# Mutating a minibinder against a DUF4625 protein

The target is a DUF4625 domain-containing protein from Flavobacteriaceae.

Target sequence: MKTNIKLLALFLSLGIFFQSCSSDDDGGGTIDAPVITDFEYGEGDAHSTEPVAYKGSDLHIEAEIYAEGVISSITLEIHSHDLVPADDEVDWDFEQVYDGSKYQVINAEFHEHIDIPSNVPSGEYHVELIVTDELGNTTVAEGHLEILDPII

Starting binder: RRYYYESEEERRYYIELGRRLHRVLKENGYSYRDARPLQKYLRYLFDEYGFDRAVEIILYYLQ

All structures and binding effects here, however believable, are computed rather than measured.

## The helices and their target partners

The first mutant carries Arg19Phe in binder helix 1, where arginine lies against target Glu50 and makes a backbone hydrogen bond to target Tyr54. It ranks worse than the starting design, which remains the incumbent. No reliable binding arrangement emerges, but a phenyl ring plausibly suits this acidic neighborhood less than a flexible, positive side chain.

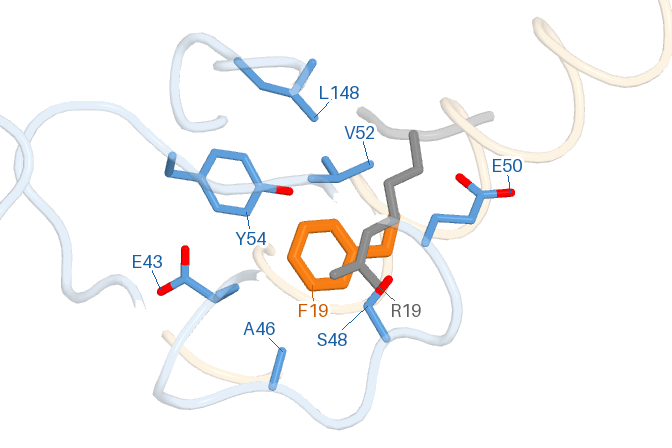
Arg19Phe, with the old side chain gray, the new one orange, and target residues including Glu43, Glu50 and Tyr54 blue. In every panel, a dashed line is a polar contact in that particular model; some don't hold up in repeat predictions, and the text doesn't count them.

Tyr32Glu replaces a helix 2 residue that touches target Leu148 and hydrogen-bonds to the backbone of target Asp149. Computed binding is essentially unchanged, and the incumbent stays. Glutamate loses the hydrogen bond but rests against target Glu146 as well as Leu148, which may compensate.

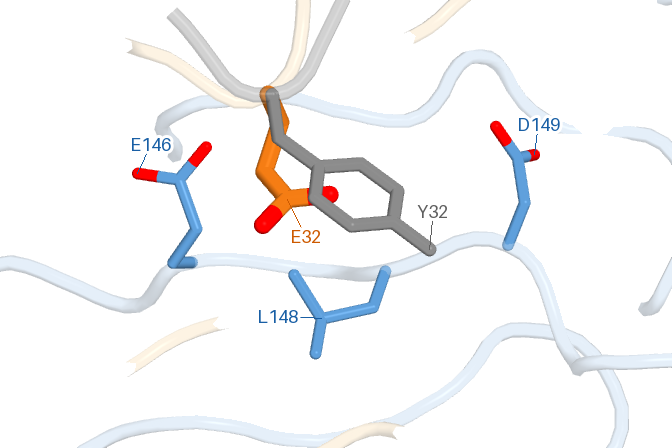
Tyr32Glu beside target Glu146, Leu148 and Asp149.

Further along helix 2, Phe46Val shrinks a side chain that sits on target Ile151. The mutation is predicted to be very harmful, and the binder cannot be placed with confidence. Valine is still hydrophobic, but probably falls short of Ile151, and its branched shape is less suited to a helix.

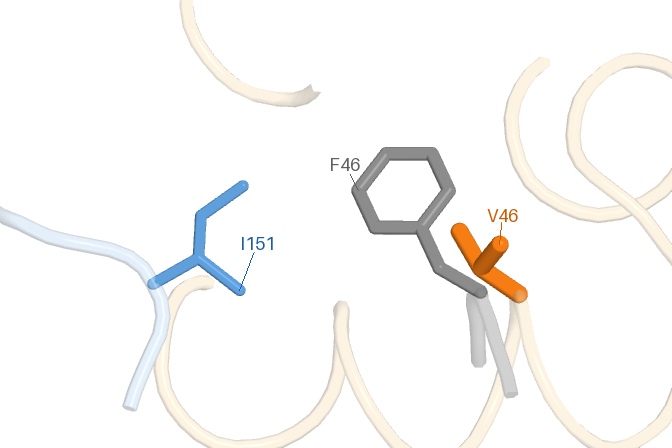
Phe46Val laid onto the earlier design's pose, with target Ile151.

Binder Tyr14 reaches the same target residue, Ile151, from helix 1. With Tyr14Ile, computed binding goes down and the mutant's position becomes uncertain. A broad ring may cover Ile151 in a way that a compact aliphatic side chain cannot.

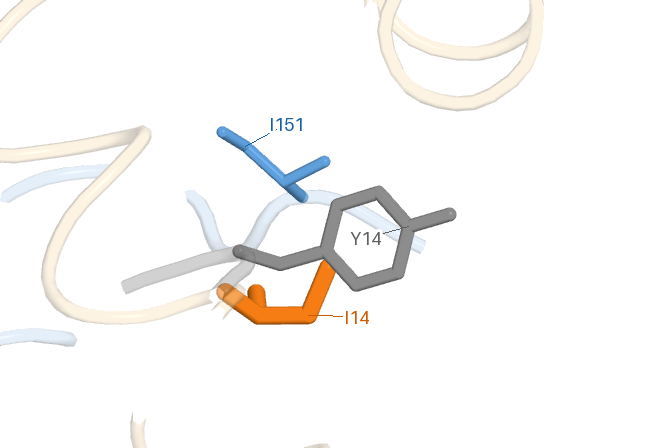
Tyr14Ile next to target Ile151.

## The N-terminal loop and neighboring helix contacts

Tyr5Phe removes the hydroxyl from a binder loop residue that touches target Ile151 and Ile152 and hydrogen-bonds to the Ile151 backbone. This mutant ranks far worse, with no dependable model of the complex. Because the ring survives, the lost hydrogen bond is the likely cause.

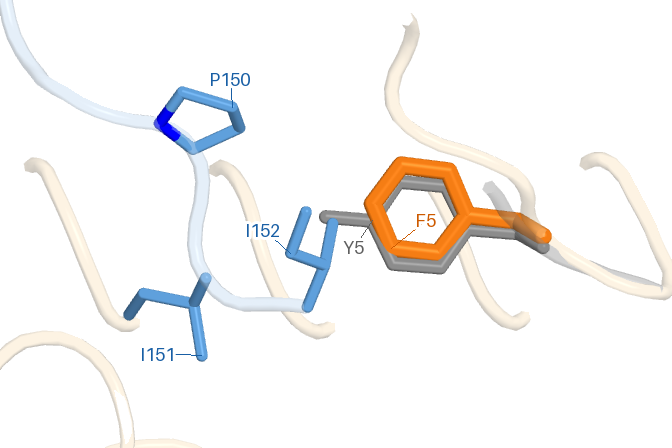
Tyr5Phe laid onto the earlier pose, with target Pro150, Ile151 and Ile152.

The next mutant combines Arg1Asp, Tyr5Arg and Arg11Pro. In the binder, Arg1 only grazes target Asp115, Tyr5 holds the target's Ile151 backbone, and Arg11 forms salt bridges with target Glu43 and Asp45. The combination is expected to hurt badly, and its contacts cannot be trusted. Losing the tyrosine, removing salt bridges and putting proline in helix 1 could all contribute.

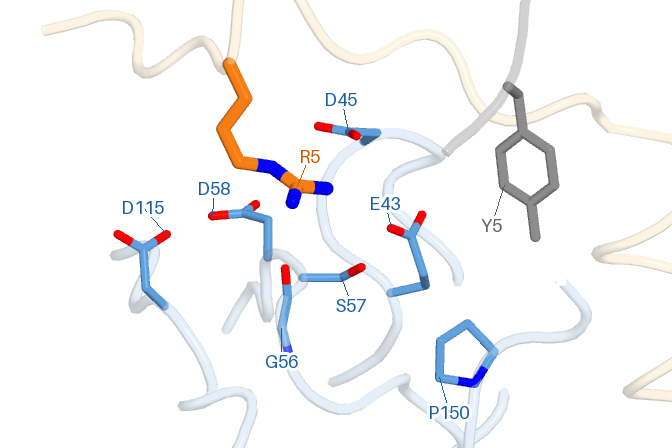
Tyr5Arg in the triple mutant laid onto the earlier pose, with target residues including Glu43, Asp45 and Asp115.

Ile15Phe enlarges a helix 1 residue that lies against target Glu43 and Tyr54, with a backbone hydrogen bond to the latter. Computed binding goes up sharply, and this mutant becomes the incumbent. Phenylalanine keeps the same partners, perhaps filling the space beside Tyr54 more fully. Elsewhere, binder Arg19 gains a salt bridge to target Glu43, while binder Arg11 stops packing against target Asp45.

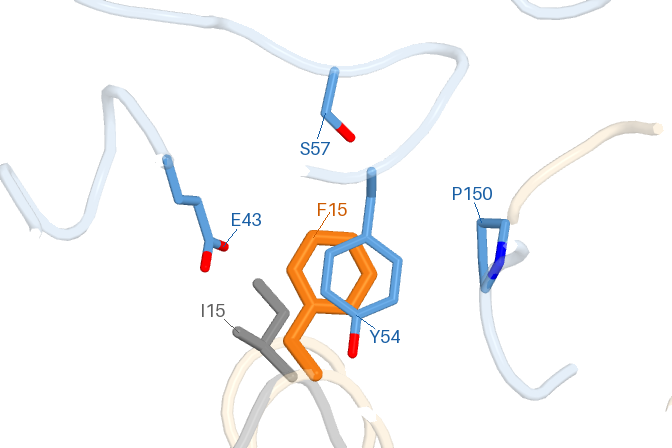
Ile15Phe among target Glu43, Tyr54, Ser57 and Pro150.

Tyr5Phe now returns on the new incumbent, where the tyrosine bonds to the target's Ile151 backbone and touches its Ile152. The mutation is predicted to be harmful. This time the contacts can be read: the ring still meets Ile152, but the hydrogen bond is gone, supporting the inference that the hydroxyl matters.

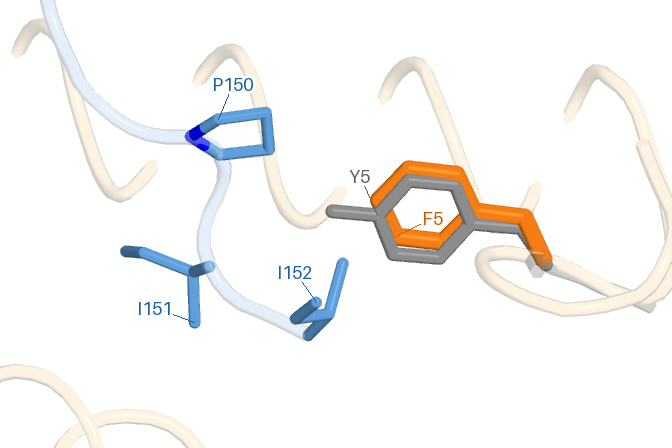
Tyr5Phe alongside target Pro150, Ile151 and Ile152.

Leu42Pro alters another helix 2 contact with target Ile151. Computed binding drops steeply, leaving no convincing placement. Proline lacks the backbone amide hydrogen that a helix uses for its own hydrogen bonds, so it probably distorts the helix as well as removing leucine's contact.

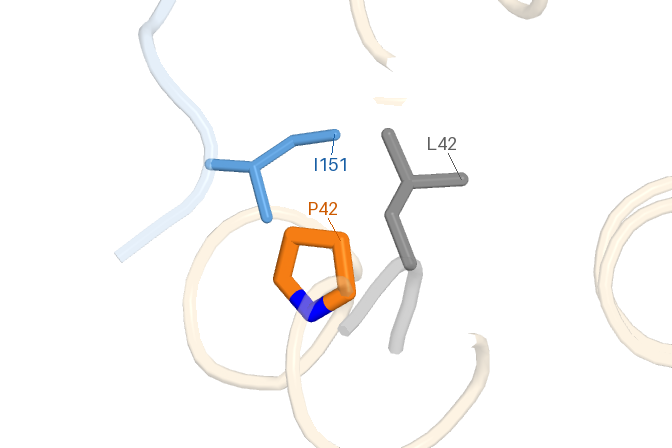
Leu42Pro near target Ile151.

Tyr3Arg, Tyr5Asp and Phe15Arg arrive together. Binder Tyr3 touches target Lys55, Gly56, Pro150 and Ile152 and bonds to the Lys55 backbone; binder Tyr5 engages target Ile151 and Ile152; binder Phe15 covers target Glu43 and Tyr54. The mutant ranks worse. Its Arg3 and Asp5 find no lasting partners, while its Arg15 keeps the Tyr54 contacts and forms a salt bridge with target Asp45. That charge pair apparently cannot repay the losses, though the blame cannot be divided.

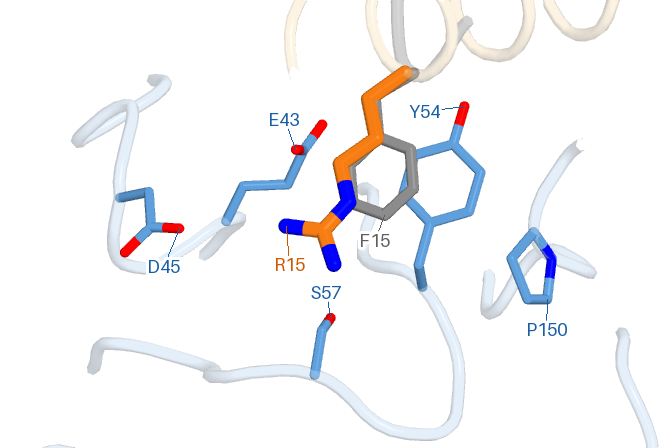
Phe15Arg with target Glu43, Asp45, Tyr54, Ser57 and Pro150.

## The charged edges

Arg36Lys swaps positive side chains in helix 2, where arginine forms a salt bridge with target Glu89. The swap is predicted to be harmless but brings no gain, so it is not kept. Lysine hydrogen-bonds to target Ser122 instead, suggesting that one polar contact can stand in for another here.

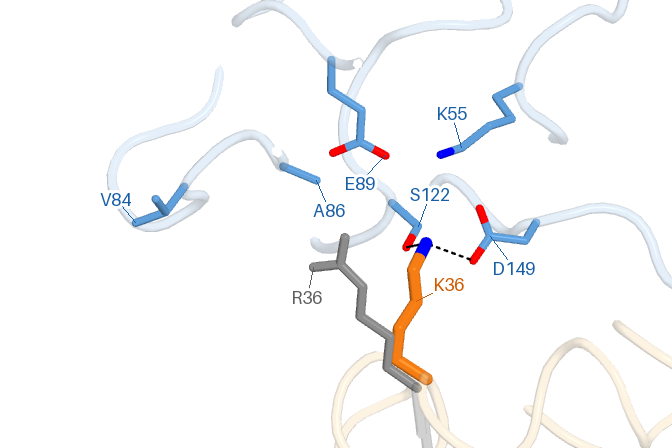
Arg36Lys amid target residues including Lys55, Glu89 and Ser122.

Arg1Trp changes the binder's first residue, which has no persistent target partner in the incumbent. The mutant ranks about level, and arginine stays. Tryptophan settles against target Gly56, while binder Arg11 loses its salt bridge with target Asp45, so the effects may cancel.

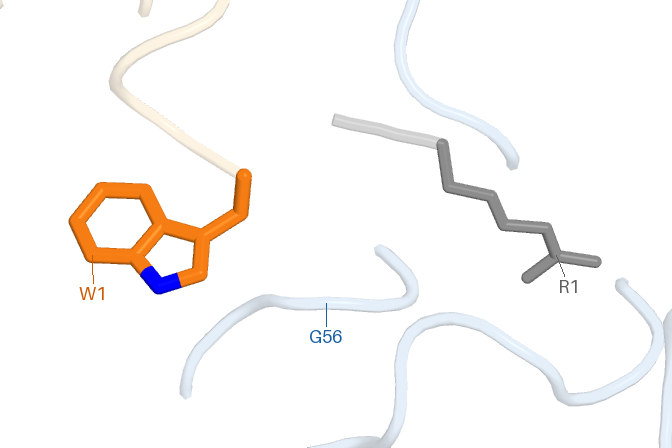
Arg1Trp near target Gly56, with the old binder laid onto the new pose.

## Helix 1 and its surroundings

Gly18Ala adds a methyl group in helix 1, where glycine only brushes target Tyr54, Leu148 and Ile151. It is predicted to be helpful and joins the incumbent. Alanine rests on Ile151, probably filling a small gap while steadying the helix. Other binder contacts shift too: Arg1 forms a salt bridge with target Asp45, Arg11 leans on that same residue, and Phe15 reaches target Pro150. Binder Arg19 gives up its bonds to target Glu43 and Tyr54.

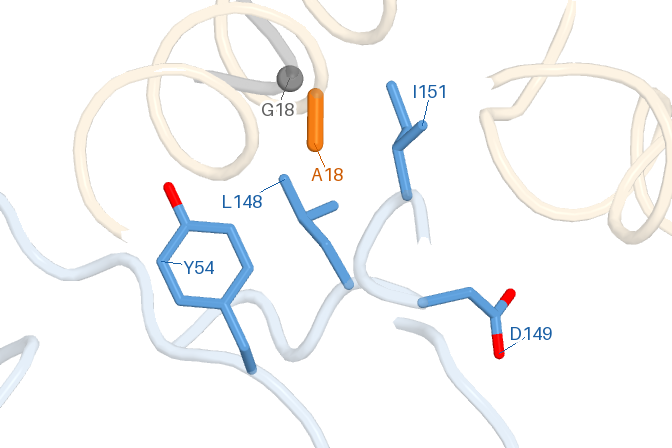
Gly18Ala among target Tyr54, Leu148, Asp149 and Ile151.

One helical turn along, His22Tyr replaces a ring lying against target Glu146 and Leu148. The mutation is expected to hurt. Tyrosine keeps both partners and adds target Val52, so the contacts do not explain the decline.

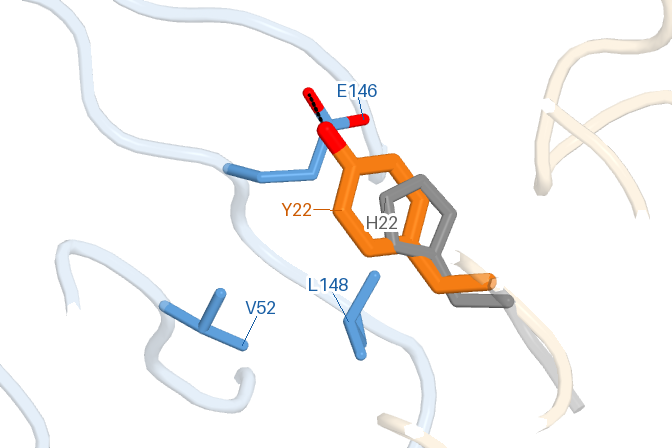
His22Tyr beside target Val52, Glu146 and Leu148.

Another mutant combines Tyr3Arg in the loop, Arg23Glu in helix 1 and Ala35Ser in helix 2. Binder Tyr3 touches target Lys55, Gly56, Pro150 and Ile152, whereas the other two positions have no consistent partner. Computed binding goes up, and all three mutations are carried forward. None of the new residues holds a stable target contact, so the gain is unexplained and cannot be credited to any one of them.

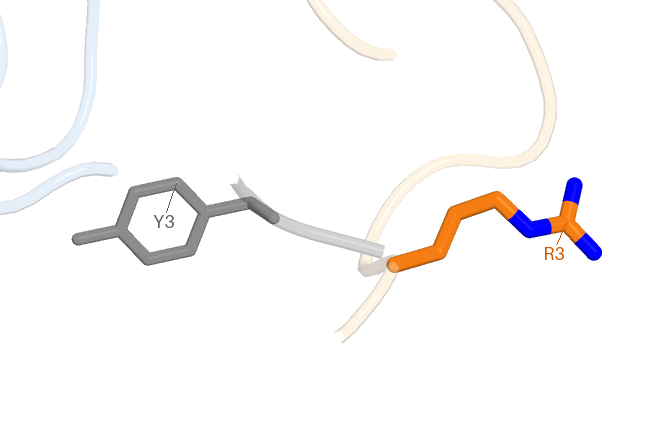
Tyr3Arg with the old binder laid onto the new pose and no target residue close enough to draw.

Ala18Glu puts a longer, charged side chain where the binder's methyl group meets target Ile151. The mutant ranks far worse and has no well-defined place on the target. A snug hydrophobic space that accepts alanine probably has neither room for glutamate nor a partner for its charge.

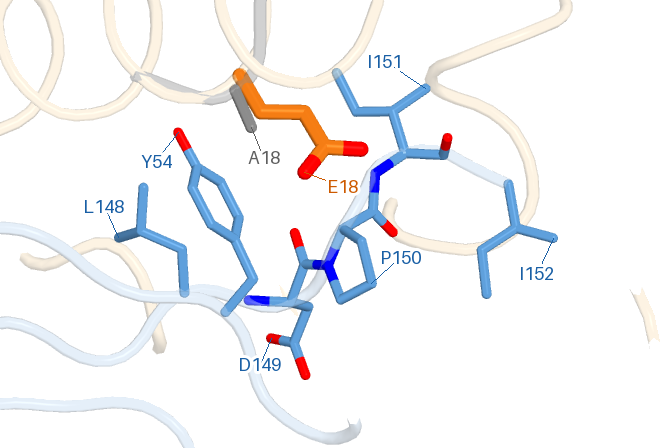
Ala18Glu laid onto the earlier pose, with target residues including Tyr54, Leu148 and Ile151.

## The whole interface

The best design carries Tyr3Arg, Ile15Phe, Gly18Ala, Arg23Glu and Ala35Ser. It ranks far better than the start, and its interface is predicted with confidence.

Final binder: RRRYYESEEERRYYFELARRLHEVLKENGYSYRDSRPLQKYLRYLFDEYGFDRAVEIILYYLQ

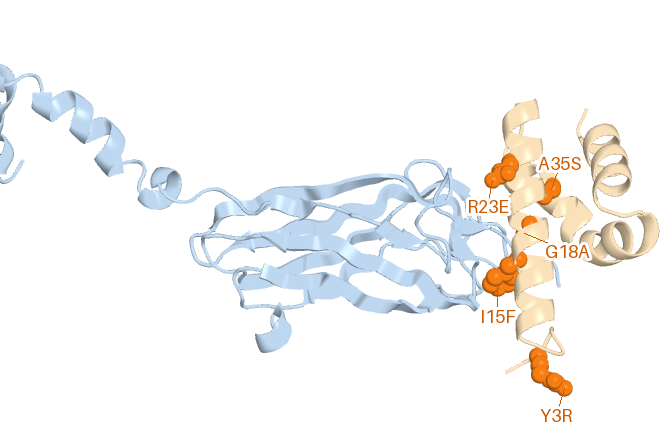
The final complex, with the target pale blue, the binder pale orange and side chains that differ from the start as orange spheres.

The predictions favor a binder that encloses Ile151 in the target's C-terminal loop. That means aromatic rings at binder positions 14 and 46, leucine at 42 and a small alanine at 18, with tyrosine at 5 to hydrogen-bond to the Ile151 backbone. Nearby, they favor phenylalanine at binder position 15 against target Tyr54, arginine over phenylalanine at 19, and histidine over tyrosine at 22.

Around this core, the modelled binder meets acidic target residues with positive charge: its Arg11 pairs with target Glu43, its Arg33 with target Glu89, and its Arg36 with target Asp88 and Glu89. There is some latitude at the edges, where Arg1Trp, Tyr32Glu and Arg36Lys each leave computed binding about the same.

The predictions argue against trimming the rings around target Ile151, removing the hydroxyl of binder Tyr5, putting proline into a contacting helix, or crowding binder position 18 with a long, charged side chain.